# An antibody Fv against an XRE family transcriptional regulator

The target, an XRE family transcriptional regulator from Lactobacillales (possibly a single domain of it): MENDKKRRRPPYKELMAWMILNDVERKDFMKVLNLKDATLSHRLNGTGSDFTPSEIRVLVKTYGKKMLSLFYFDE

The starting Fv, heavy and light chains: VH: EVQLVESGGGLVQPKGSLKLSCAASGFTFSDYNMNWVRQAPGKGLEWVARIKNKANNYVTYYADSVKDRFTISRDDSQSMLYLQMNNLKTEDTAMYYCVRLGPAYWGQGTSVTVSS VL: DIQMTQSPASLSASVGETVTITCRASGNIHNMIAWFQQKQGKSPQLLVYNADILADGVPSRFSGSGSGTQYSLKINSLQPEDFGSYYCQHLLETPYTFGGGTKLEIK

A model of the two together, with the target as the first chain:
């Protein structure tokens, strides 16, 4: 019998790499998205709920349309 | 093509002052946060100070070892980063690097020697 | 503040060997770590960022790994140009502390 399957999305590695390349800190994302540290970790690492469309729109408004390519929309 | 060129280092006595400069070119300086990192002779790297870009209101941060003695500042119109160092101590003797962390580029450094 | 404990402090190896340098963070840094190489008399140069991503132009014999508090830089098949000093730096929040460094010498 198959046991419960944990359904997780991949970590947003390209987004996190972009943050370091562009010197954007985790606390910048927490402030911009109004998220607590643990919630942001879940967003980034794929261990909980995903970024909402509203949160993605805020990131696009703040950092530009290039942000869209950093989310796995074309998988 | 990114270039960071430090200047203003030299020999100074304890409790003296010195102002370091960093001329930036090859990128849009006002878009980037900037940092100073130092390296004492024969020793490792120590982060010293950071100033965020205009979009982040030029907020500054300092290592505890230099807080209240050093002031980081910038002039975006001239693409210049500065480090004003006051009340210098022998422990401040180091090569001082201008650093952009995203992506990381380092200048060649300017030498500061604090000696009686 | 996050402290970075880097080991070993020095390492002797021959050309062609594989070496591993480690950094332990005093708290979770969420892969926000960079690795730098500093050759004698030069400024540091970026090798790896975000724990495991090679910077542009860095040879594939360099690789990074790790998560949480434990991170490593591996150099496969050492070349003569790889000898020098290596530093990790966390980029989680200020102060952006460095590891103590590893001097890699030719045996």
């Amino acid at each position: 019998m198959e046991n419960d399957k944990k359904r997780r999305r991949p970590p947003y590695k390209e987004l996190m790499a972009w943050m370091i390349l562009n010197d954007v800190e985790r606390k910048d994302f927490m402030k911009v998205l109004n998220l607590k540290d643990a919630t942001l970790s879940h967003r980034l690492n794929g261990t909980g709920s995903d970024f909402t469309p509203s949160e993605i729109r805020v990131l696009v408004k703040t950092y530009g349309k290039k942000m869209l390519s950093l989310f796995y929309f074309d998988e | 093509e990114v270039q960071l060129v430090e200047s203003g280092g030299g020999l100074v006595q304890p409790k003296g002052s010195l102002k370091l400069s960093c001329a930036a070119s090859g990128f849009t300086f006002s878009d980037y946060n900037m940092n100073w990192v130092r390296q004492a002779p024969g020793k490792g790297l120590e982060w010293v100070a950071r100033i965020k870009n205009k979009a982040n209101n030029y907020v500054t941060y300092y290592a505890d070892s230099v807080k209240d003695r050093f002031t980081i500042s910038r002039d975006d119109s001239q693409s210049m980063l500065y480090l004003q160092m006051n009340n210098l101590k022998t422990e401040d003797t180091a090569m001082y690097y201008c650093v952009r962390l995203g992506p990381a580029y380092w200048g060649q450094g300017t030498s500061v020697t604090v000696s009686s | 503040d996050i402290q970075m404990t880097q080991s070993p402090a020095s390492l002797s190896a021959s050309v062609g060997e594989t070496v591993t340098i480690t950094c332990r963070a005093s708290g979770n840094i969420h892969n926000m770590i960079a690795w730098f190489q500093q050759k004698q008399g030069k400024s540091p140069q970026l090798l790896v960022y975000n724990a495991d991503i090679l910077a542009d132009g860095v040879p594939s014999r360099f690789s990074g790994s790790g998560s949480g508090t434990q991170y490593s830089l591996k150099i496969n098949s050492l070349q003569p140009e790889d000898f020098g000093s290596y530093y990790c730096q966390h980029l989680l929040e200020t102060p952006y502390t460095f590891g103590g460094g590893t001097k890699l010498e030719i045996k």

The site centers on a target loop made of Asp23, Val24 and Glu25. The helical stretch before it presents Lys13, Met16, Ala17, Met19, Ile20, Leu21 and Asn22. After it come Arg26, Lys27, Asp28, Asp37 and Ser41, also in helices.

All structures and outcomes here come from a model's predictions, and none has been measured. Each mutant is made from, and compared with, the best design so far, called the incumbent. Binder residues are marked heavy or light and numbered sequentially along each chain, not by an antibody scheme. Unmarked residues belong to the target.

## Polar contacts at Asp23, Lys13 and Asp28

What does heavy N33H, in CDR-H1, do to the starting design? The mutant scores about level with it, so the start remains the incumbent. Heavy Asn33 rests against Asp23 and hydrogen-bonds to both its backbone and its side chain. Histidine keeps the packing and the backbone bond but gives up the side-chain bond. Elsewhere, light Asn50 gains a hydrogen bond to the Lys13 backbone, while light His30 leaves Arg26 and light Ile53 leaves Ala17. The changes seem to balance.

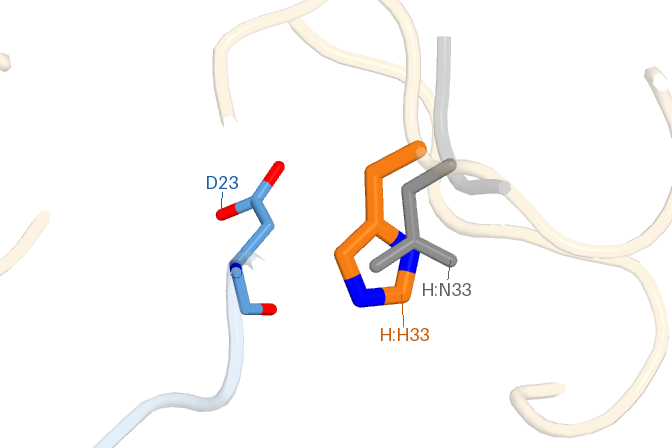
Heavy N33H beside Asp23, with the old side chain in gray, the new one in orange and the target in blue. Dashes in these pictures mark polar contacts in a single prediction; the text goes by what most predictions agree on, which may be fewer bonds.

How does light D52V, in CDR-L2, fare? It ranks worse and is dropped. Light Asp52 forms a salt bridge with Lys13, and with valine the model cannot place the binder reliably. Valine offers the lysine neither a charge nor a hydrogen bond, which probably explains the loss.

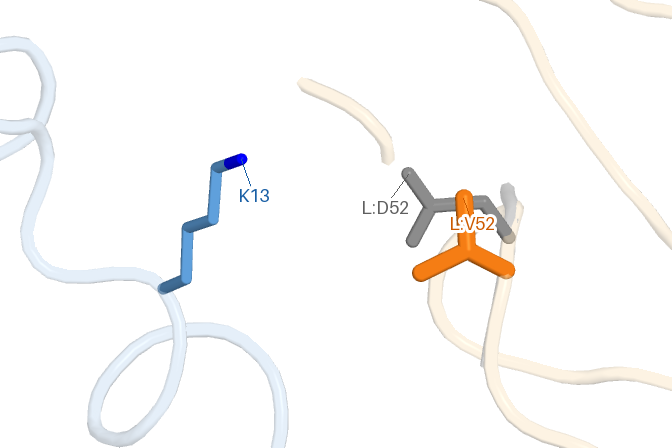
Light D52V and the target's Lys13.

Does heavy K52R, in CDR-H2, make a difference? The calculation favors it, and the mutant becomes the incumbent. Heavy Lys52 forms salt bridges with Glu25 and Asp28. Arginine keeps these and also lies against Glu25, though light Ile53 loses contact with Ala17. Its broad, flat guanidinium group may suit this acidic patch better than the compact tip of lysine.

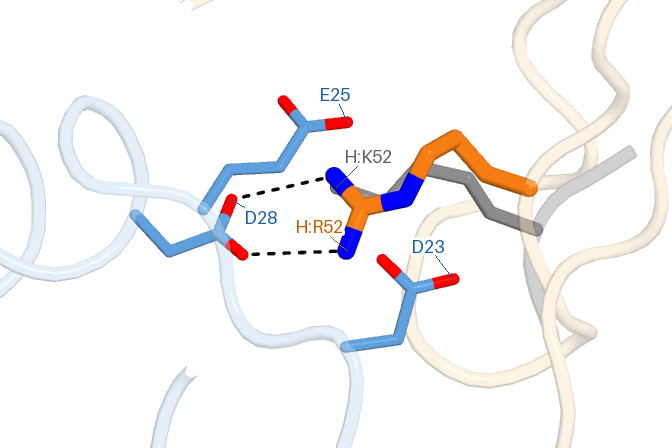
Heavy K52R with Asp23, Glu25 and Asp28.

## The heavy chain against the central loop

What comes of heavy L101I, in CDR-H3? This mutant scores above the incumbent and replaces it. Heavy Leu101 only grazes Ile20 and Asp23, whereas isoleucine sits firmly against Asp23. A hydrogen bond from light His30 to Ser41 disappears. The two side chains are isomers, so the gain likely comes from shape: branching nearer the backbone puts bulk where Asp23 can meet it.

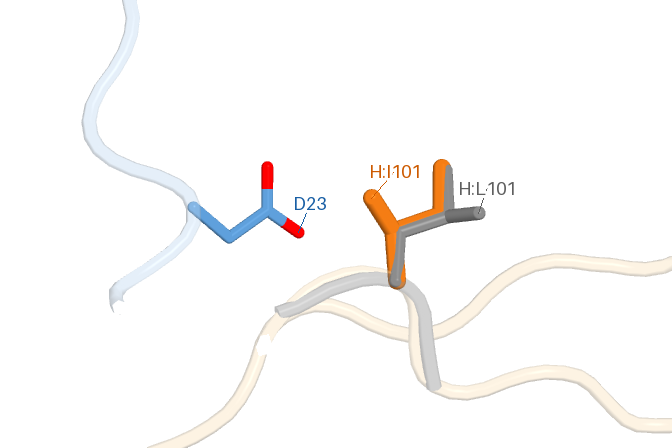
Heavy L101I next to Asp23.

And heavy I101A, at the same position? It ranks far worse, so isoleucine stays. Heavy Ile101 leans on Asp23, but the alanine mutant has no dependable predicted pose. A lone methyl group probably leaves a gap in the middle of the interface.

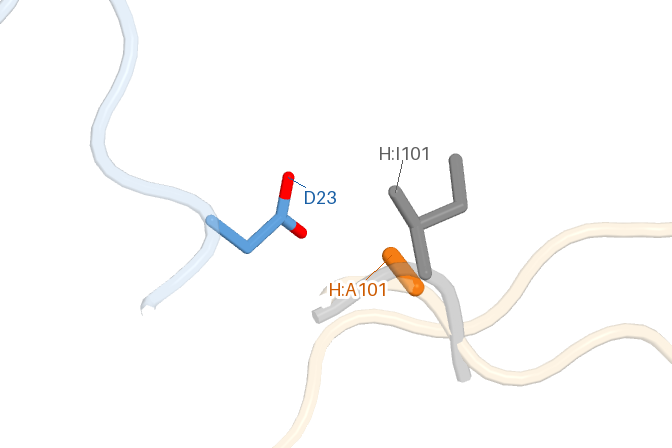
Heavy I101A next to Asp23.

What happens with heavy G102R, one residue along? The edit is computed to be strongly unfavorable and is discarded. Heavy Gly102 lies lightly along Ile20, Leu21, Asn22 and Asp23, and with arginine the model settles on no clear complex. A glycine this close to the target may leave no room for a long side chain, or it may permit a loop shape that arginine resists.

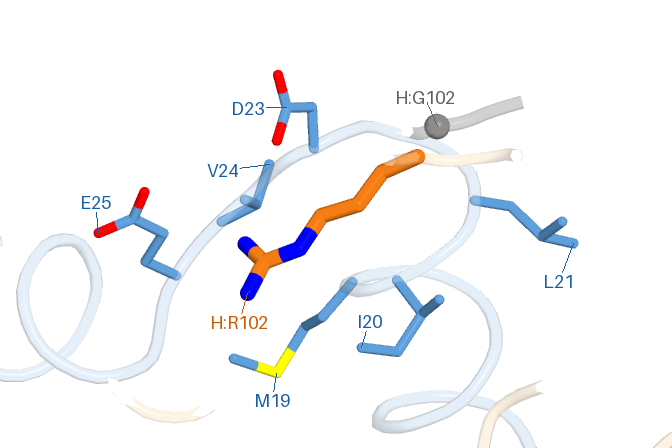
Heavy G102R with Met19, Ile20, Leu21, Asp23, Val24 and Glu25.

Back in CDR-H1, how does heavy N33S compare? The mutant scores below the incumbent, and asparagine is kept. Serine still hydrogen-bonds to Asp23, through its own backbone and side chain, but lacks asparagine's packing and its bond to the target backbone. Heavy Arg52 and heavy Asn53 gain polar contacts with Asp23. Meanwhile heavy Ile101 comes off Asp23, and light Met32 and light Tyr49 come off Ile20. The new polar contacts apparently cannot repay the lost fit, which histidine had preserved at Asp23.

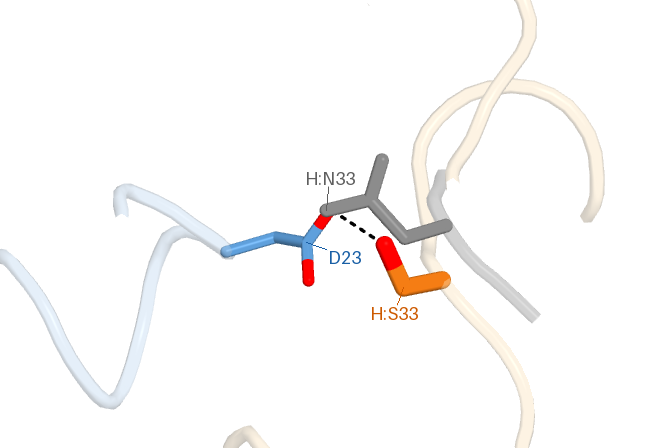
Heavy N33S beside Asp23.

Where does heavy I101V land? By the model it is less likely to bind, and it is set aside. Valine rests against Asp23 as isoleucine does, so the contacts alone do not explain the drop. Taken with leucine and alanine, the result suggests that this position needs both the early branch and the full size of isoleucine.

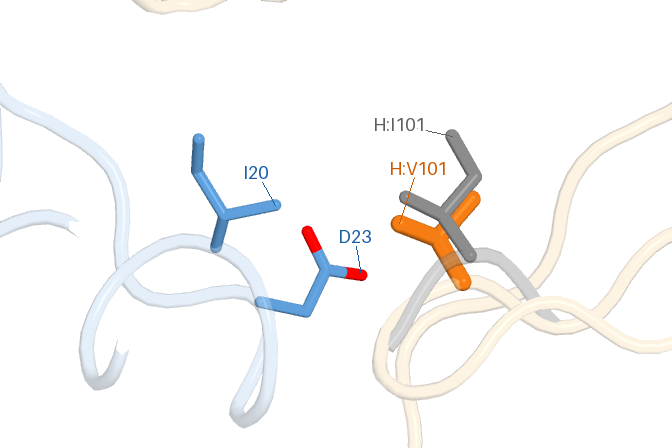
Heavy I101V with Ile20 and Asp23.

## The light chain from Ile20 to Lys27

What is the effect of light M32R, in CDR-L1? The mutant ranks far better and takes over as the incumbent. Light Met32 lies against Ile20 and Arg26. Arginine preserves that packing and adds a hydrogen bond to the backbone of Val24. Its long stem can stand in for methionine while its tip donates to a carbonyl, a plausible source of the gain.

The surrounding contacts shift too. Light Ile53 returns to Ala17, light Leu91 meets Ile20, and light Glu93 forms a salt bridge with Lys27, while heavy Arg50 and heavy Arg52 let go of Glu25. The benefit may therefore belong partly to this reseating of the Fv.

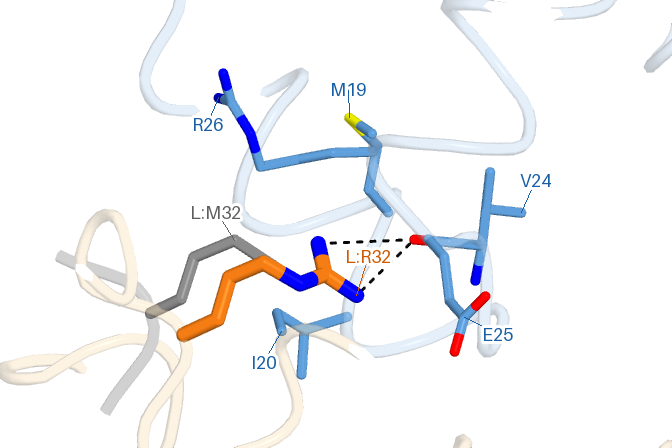
Light M32R with Met19, Ile20, Val24, Glu25 and Arg26.

How does the model treat light Y96R, in CDR-L3? The edit is disfavored and is not carried forward. Light Tyr96 hydrogen-bonds to Glu25, whereas arginine forms salt bridges with Asp23 and Glu25. Heavy Arg50 regains Glu25 and heavy Pro103 presses on Leu21, but heavy Asn33 loses its bond to the Asp23 backbone and light Ile53 slips off Ala17. Another positive charge near the heavy-chain arginines may crowd the acidic loop and disturb its fit, despite the added salt bridges.

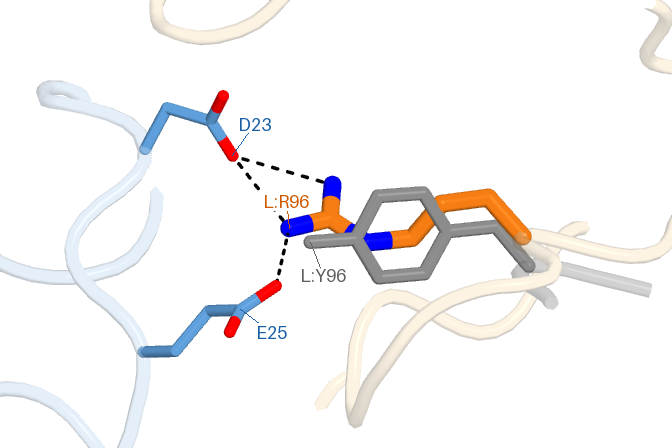
Light Y96R with Asp23 and Glu25.

## The helix face at Ala17, Ile20 and Leu21

What follows from the framework edit light Y49G? The mutant scores far below the incumbent, which stands. Light Tyr49 covers Ile20 and Leu21, while glycine only brushes Leu21. Light Ile53, light Leu91 and light Glu93 also lose their partners, and renewed salt bridges from heavy Arg50 and heavy Arg52 to Glu25 do not compensate. The ring appears to cover a hydrophobic patch and support the light-chain contacts around it.

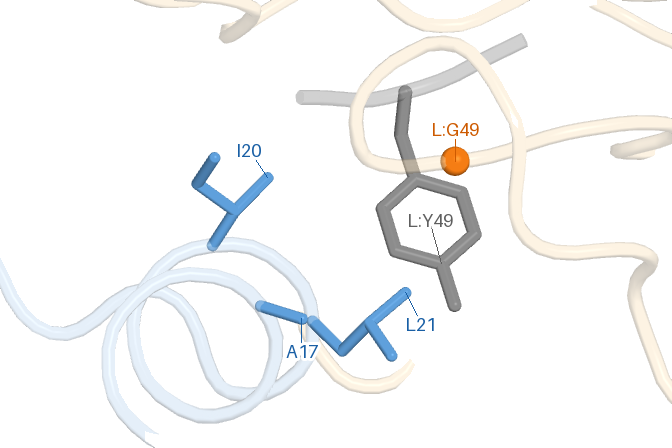
Light Y49G with Ala17, Ile20 and Leu21.

Does heavy P103S, in CDR-H3, change the ranking? It is computed to be roughly neutral, so proline stays. In the incumbent, heavy Pro103 makes only glancing contact with Leu21, and serine is similarly loose against Ile20 and Leu21. Light Tyr49 picks up Ala17 as heavy Ile101 eases off Asp23. The proline ring does not seem essential.

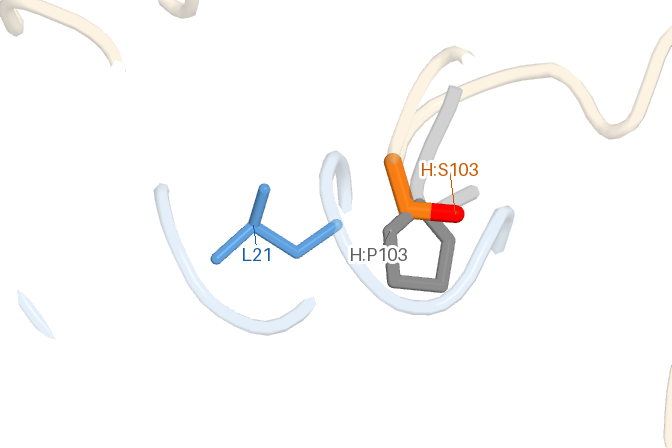
Heavy P103S near Leu21.

What about light Y49F? The two designs rank about the same, and the incumbent is retained. Phenylalanine covers Ile20 and Leu21 as tyrosine does, although light Leu91 loses its contact with Ile20. Set beside the glycine mutant, this suggests that the ring does the work and the hydroxyl adds little.

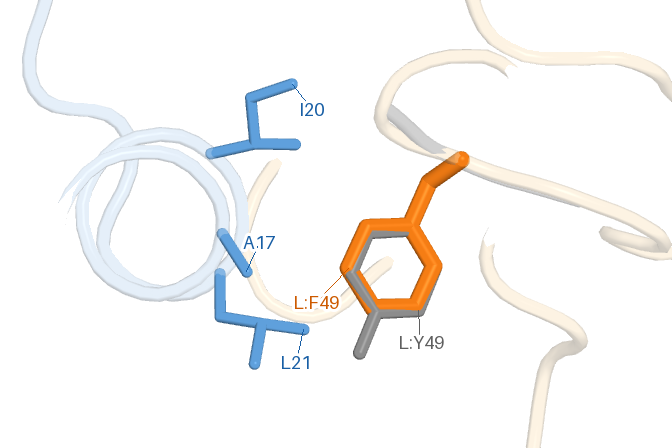
Light Y49F with Ala17, Ile20 and Leu21.

How does heavy P103V turn out? The calculation has no real preference, and the edit is not kept. Valine makes firm contact with Leu21, which proline only skims, and light Tyr49 gains Ala17 while light Ile53 loses it. Since proline, serine and valine fare alike, close packing at this position seems optional.

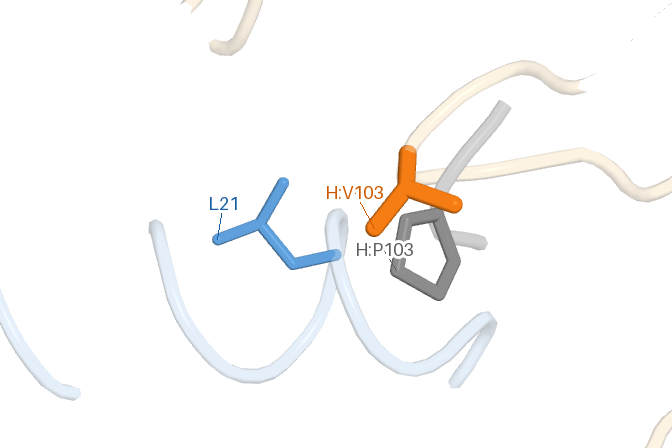
Heavy P103V near Leu21.

## The rim and center of the site

What does light T94V, in CDR-L3, bring? The mutant scores about the same, leaving the incumbent in place. Light Thr94 sits at the fringe of Glu25, and so does valine. The two are nearly the same shape, and the threonine hydroxyl has no evident bond to the target to lose.

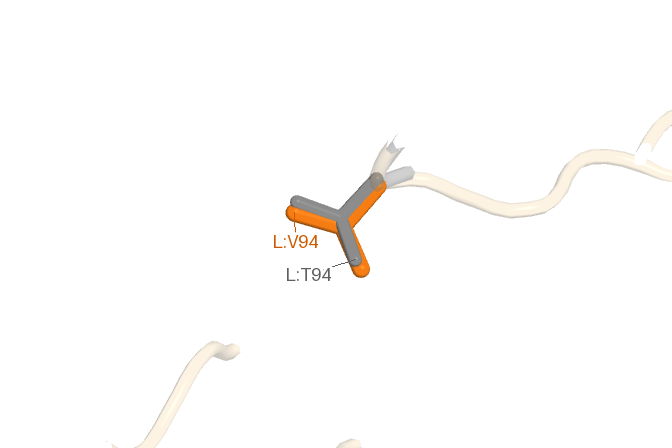
Light T94V, with no target residue near enough to be drawn.

And light T94I? This one ranks worse, so threonine remains. Isoleucine gives up even the faint contact with Glu25 and finds no lasting partner on the target. Heavy Arg50 and heavy Arg52 regain salt bridges to Glu25, and heavy Pro103 closes on Leu21. These contacts do not account for the drop. Because valine is tolerated, the extra bulk is a likelier cause than the missing hydroxyl.

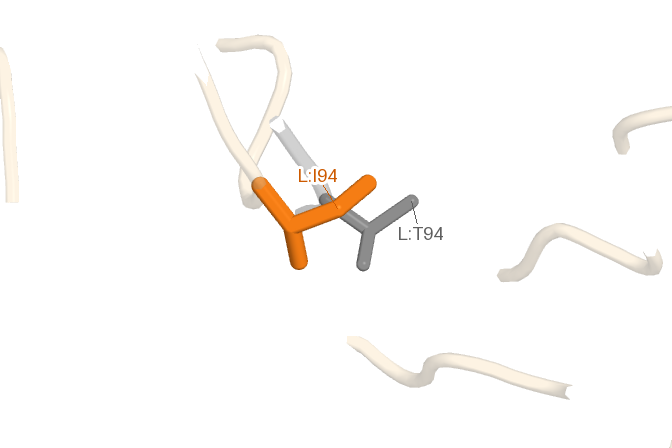
Light T94I, with no target residue near enough to be drawn.

What does the model make of heavy N33K? The mutant is far less likely to bind, by the model, and is dropped. Heavy Asn33 fits against Asp23 and hydrogen-bonds to it, but lysine yields no trustworthy pose. Although its charge complements aspartate, it is probably too long for the space and adds positive charge near heavy Arg50 and heavy Arg52. With histidine tolerated and serine disfavored, the position appears to suit a polar side chain of middling size.

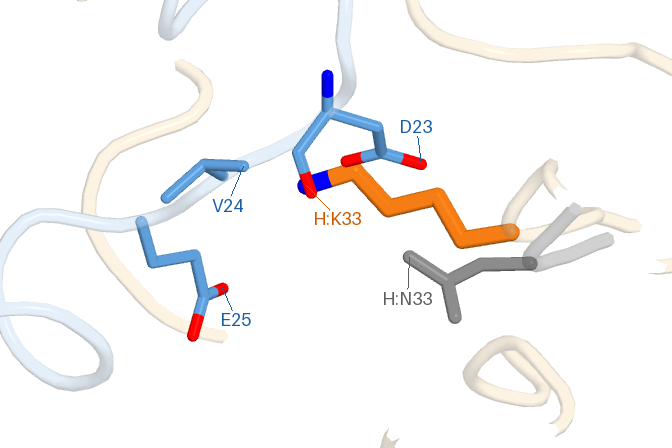
Heavy N33K laid onto the earlier design's pose, with Asp23, Val24 and Glu25.

How does light I53T, in CDR-L2, compare? It ranks about level with the incumbent and is not adopted. Light Ile53 rests on Ala17, while threonine only skirts Lys13 and Ala17. Light Tyr49 takes up Ala17, light Asn50 meets Met16 and heavy Pro103 meets Leu21, though light Leu91 leaves Ile20. Neighboring residues seem able to make up for the lost packing.

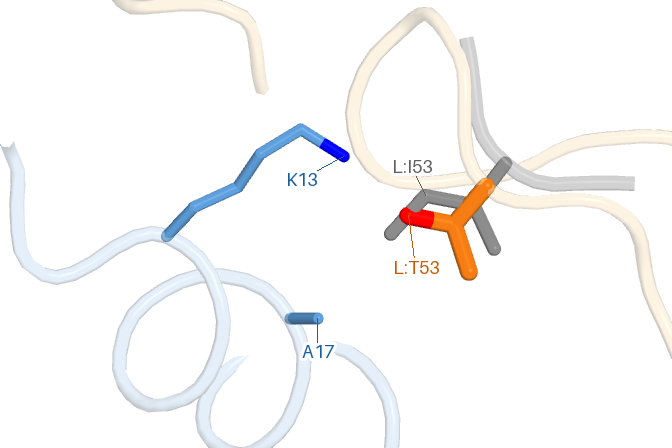
Light I53T with Lys13 and Ala17.

## What this target wants from a binder

The best design carries heavy K52R, heavy L101I and light M32R. It ranks far better than the start, and the model is confident of its interface.

Its sequences: VH: EVQLVESGGGLVQPKGSLKLSCAASGFTFSDYNMNWVRQAPGKGLEWVARIRNKANNYVTYYADSVKDRFTISRDDSQSMLYLQMNNLKTEDTAMYYCVRIGPAYWGQGTSVTVSS VL: DIQMTQSPASLSASVGETVTITCRASGNIHNRIAWFQQKQGKSPQLLVYNADILADGVPSRFSGSGSGTQYSLKINSLQPEDFGSYYCQHLLETPYTFGGGTKLEIK

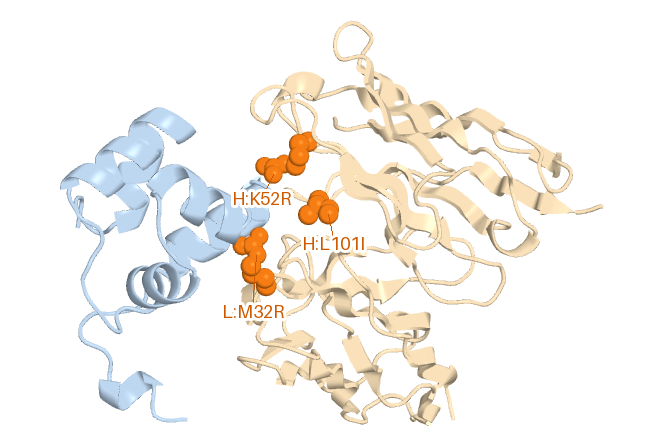
The whole final complex, with the target in pale blue, the binder in pale orange and the side chains that differ from the start as orange spheres.

At the central loop, the predictions favor a close fit around Asp23. That means asparagine or histidine at heavy 33, isoleucine at heavy 101, and glycine rather than arginine at heavy 102. Heavy Arg50, never varied here, supplies a salt bridge to Asp23. Arginine is preferred to lysine at heavy 52, where it pairs with Asp28, and tyrosine to arginine at light 96, where it hydrogen-bonds to Glu25.

On the light-chain side, the predictions favor an aromatic ring at light 49 over Ile20 and Leu21, and aspartate at light 52 facing Lys13. The largest computed gain comes from arginine at light 32, which lies against Ile20 and Arg26 and bonds to the Val24 backbone. Heavy 103 and light 53 accept the substitutions tried, and light 94 accepts threonine or valine but is disfavored as isoleucine.

The calculation argues against shrinking heavy 33, heavy 101 or light 49, and against removing the charge opposite Lys13. It also disfavors long cations at heavy 33, heavy 102 and light 96, however inviting the acidic loop looks. Positive charge is predicted to help where the side chain also fits, and extra salt bridges do not make up for lost packing in these mutants.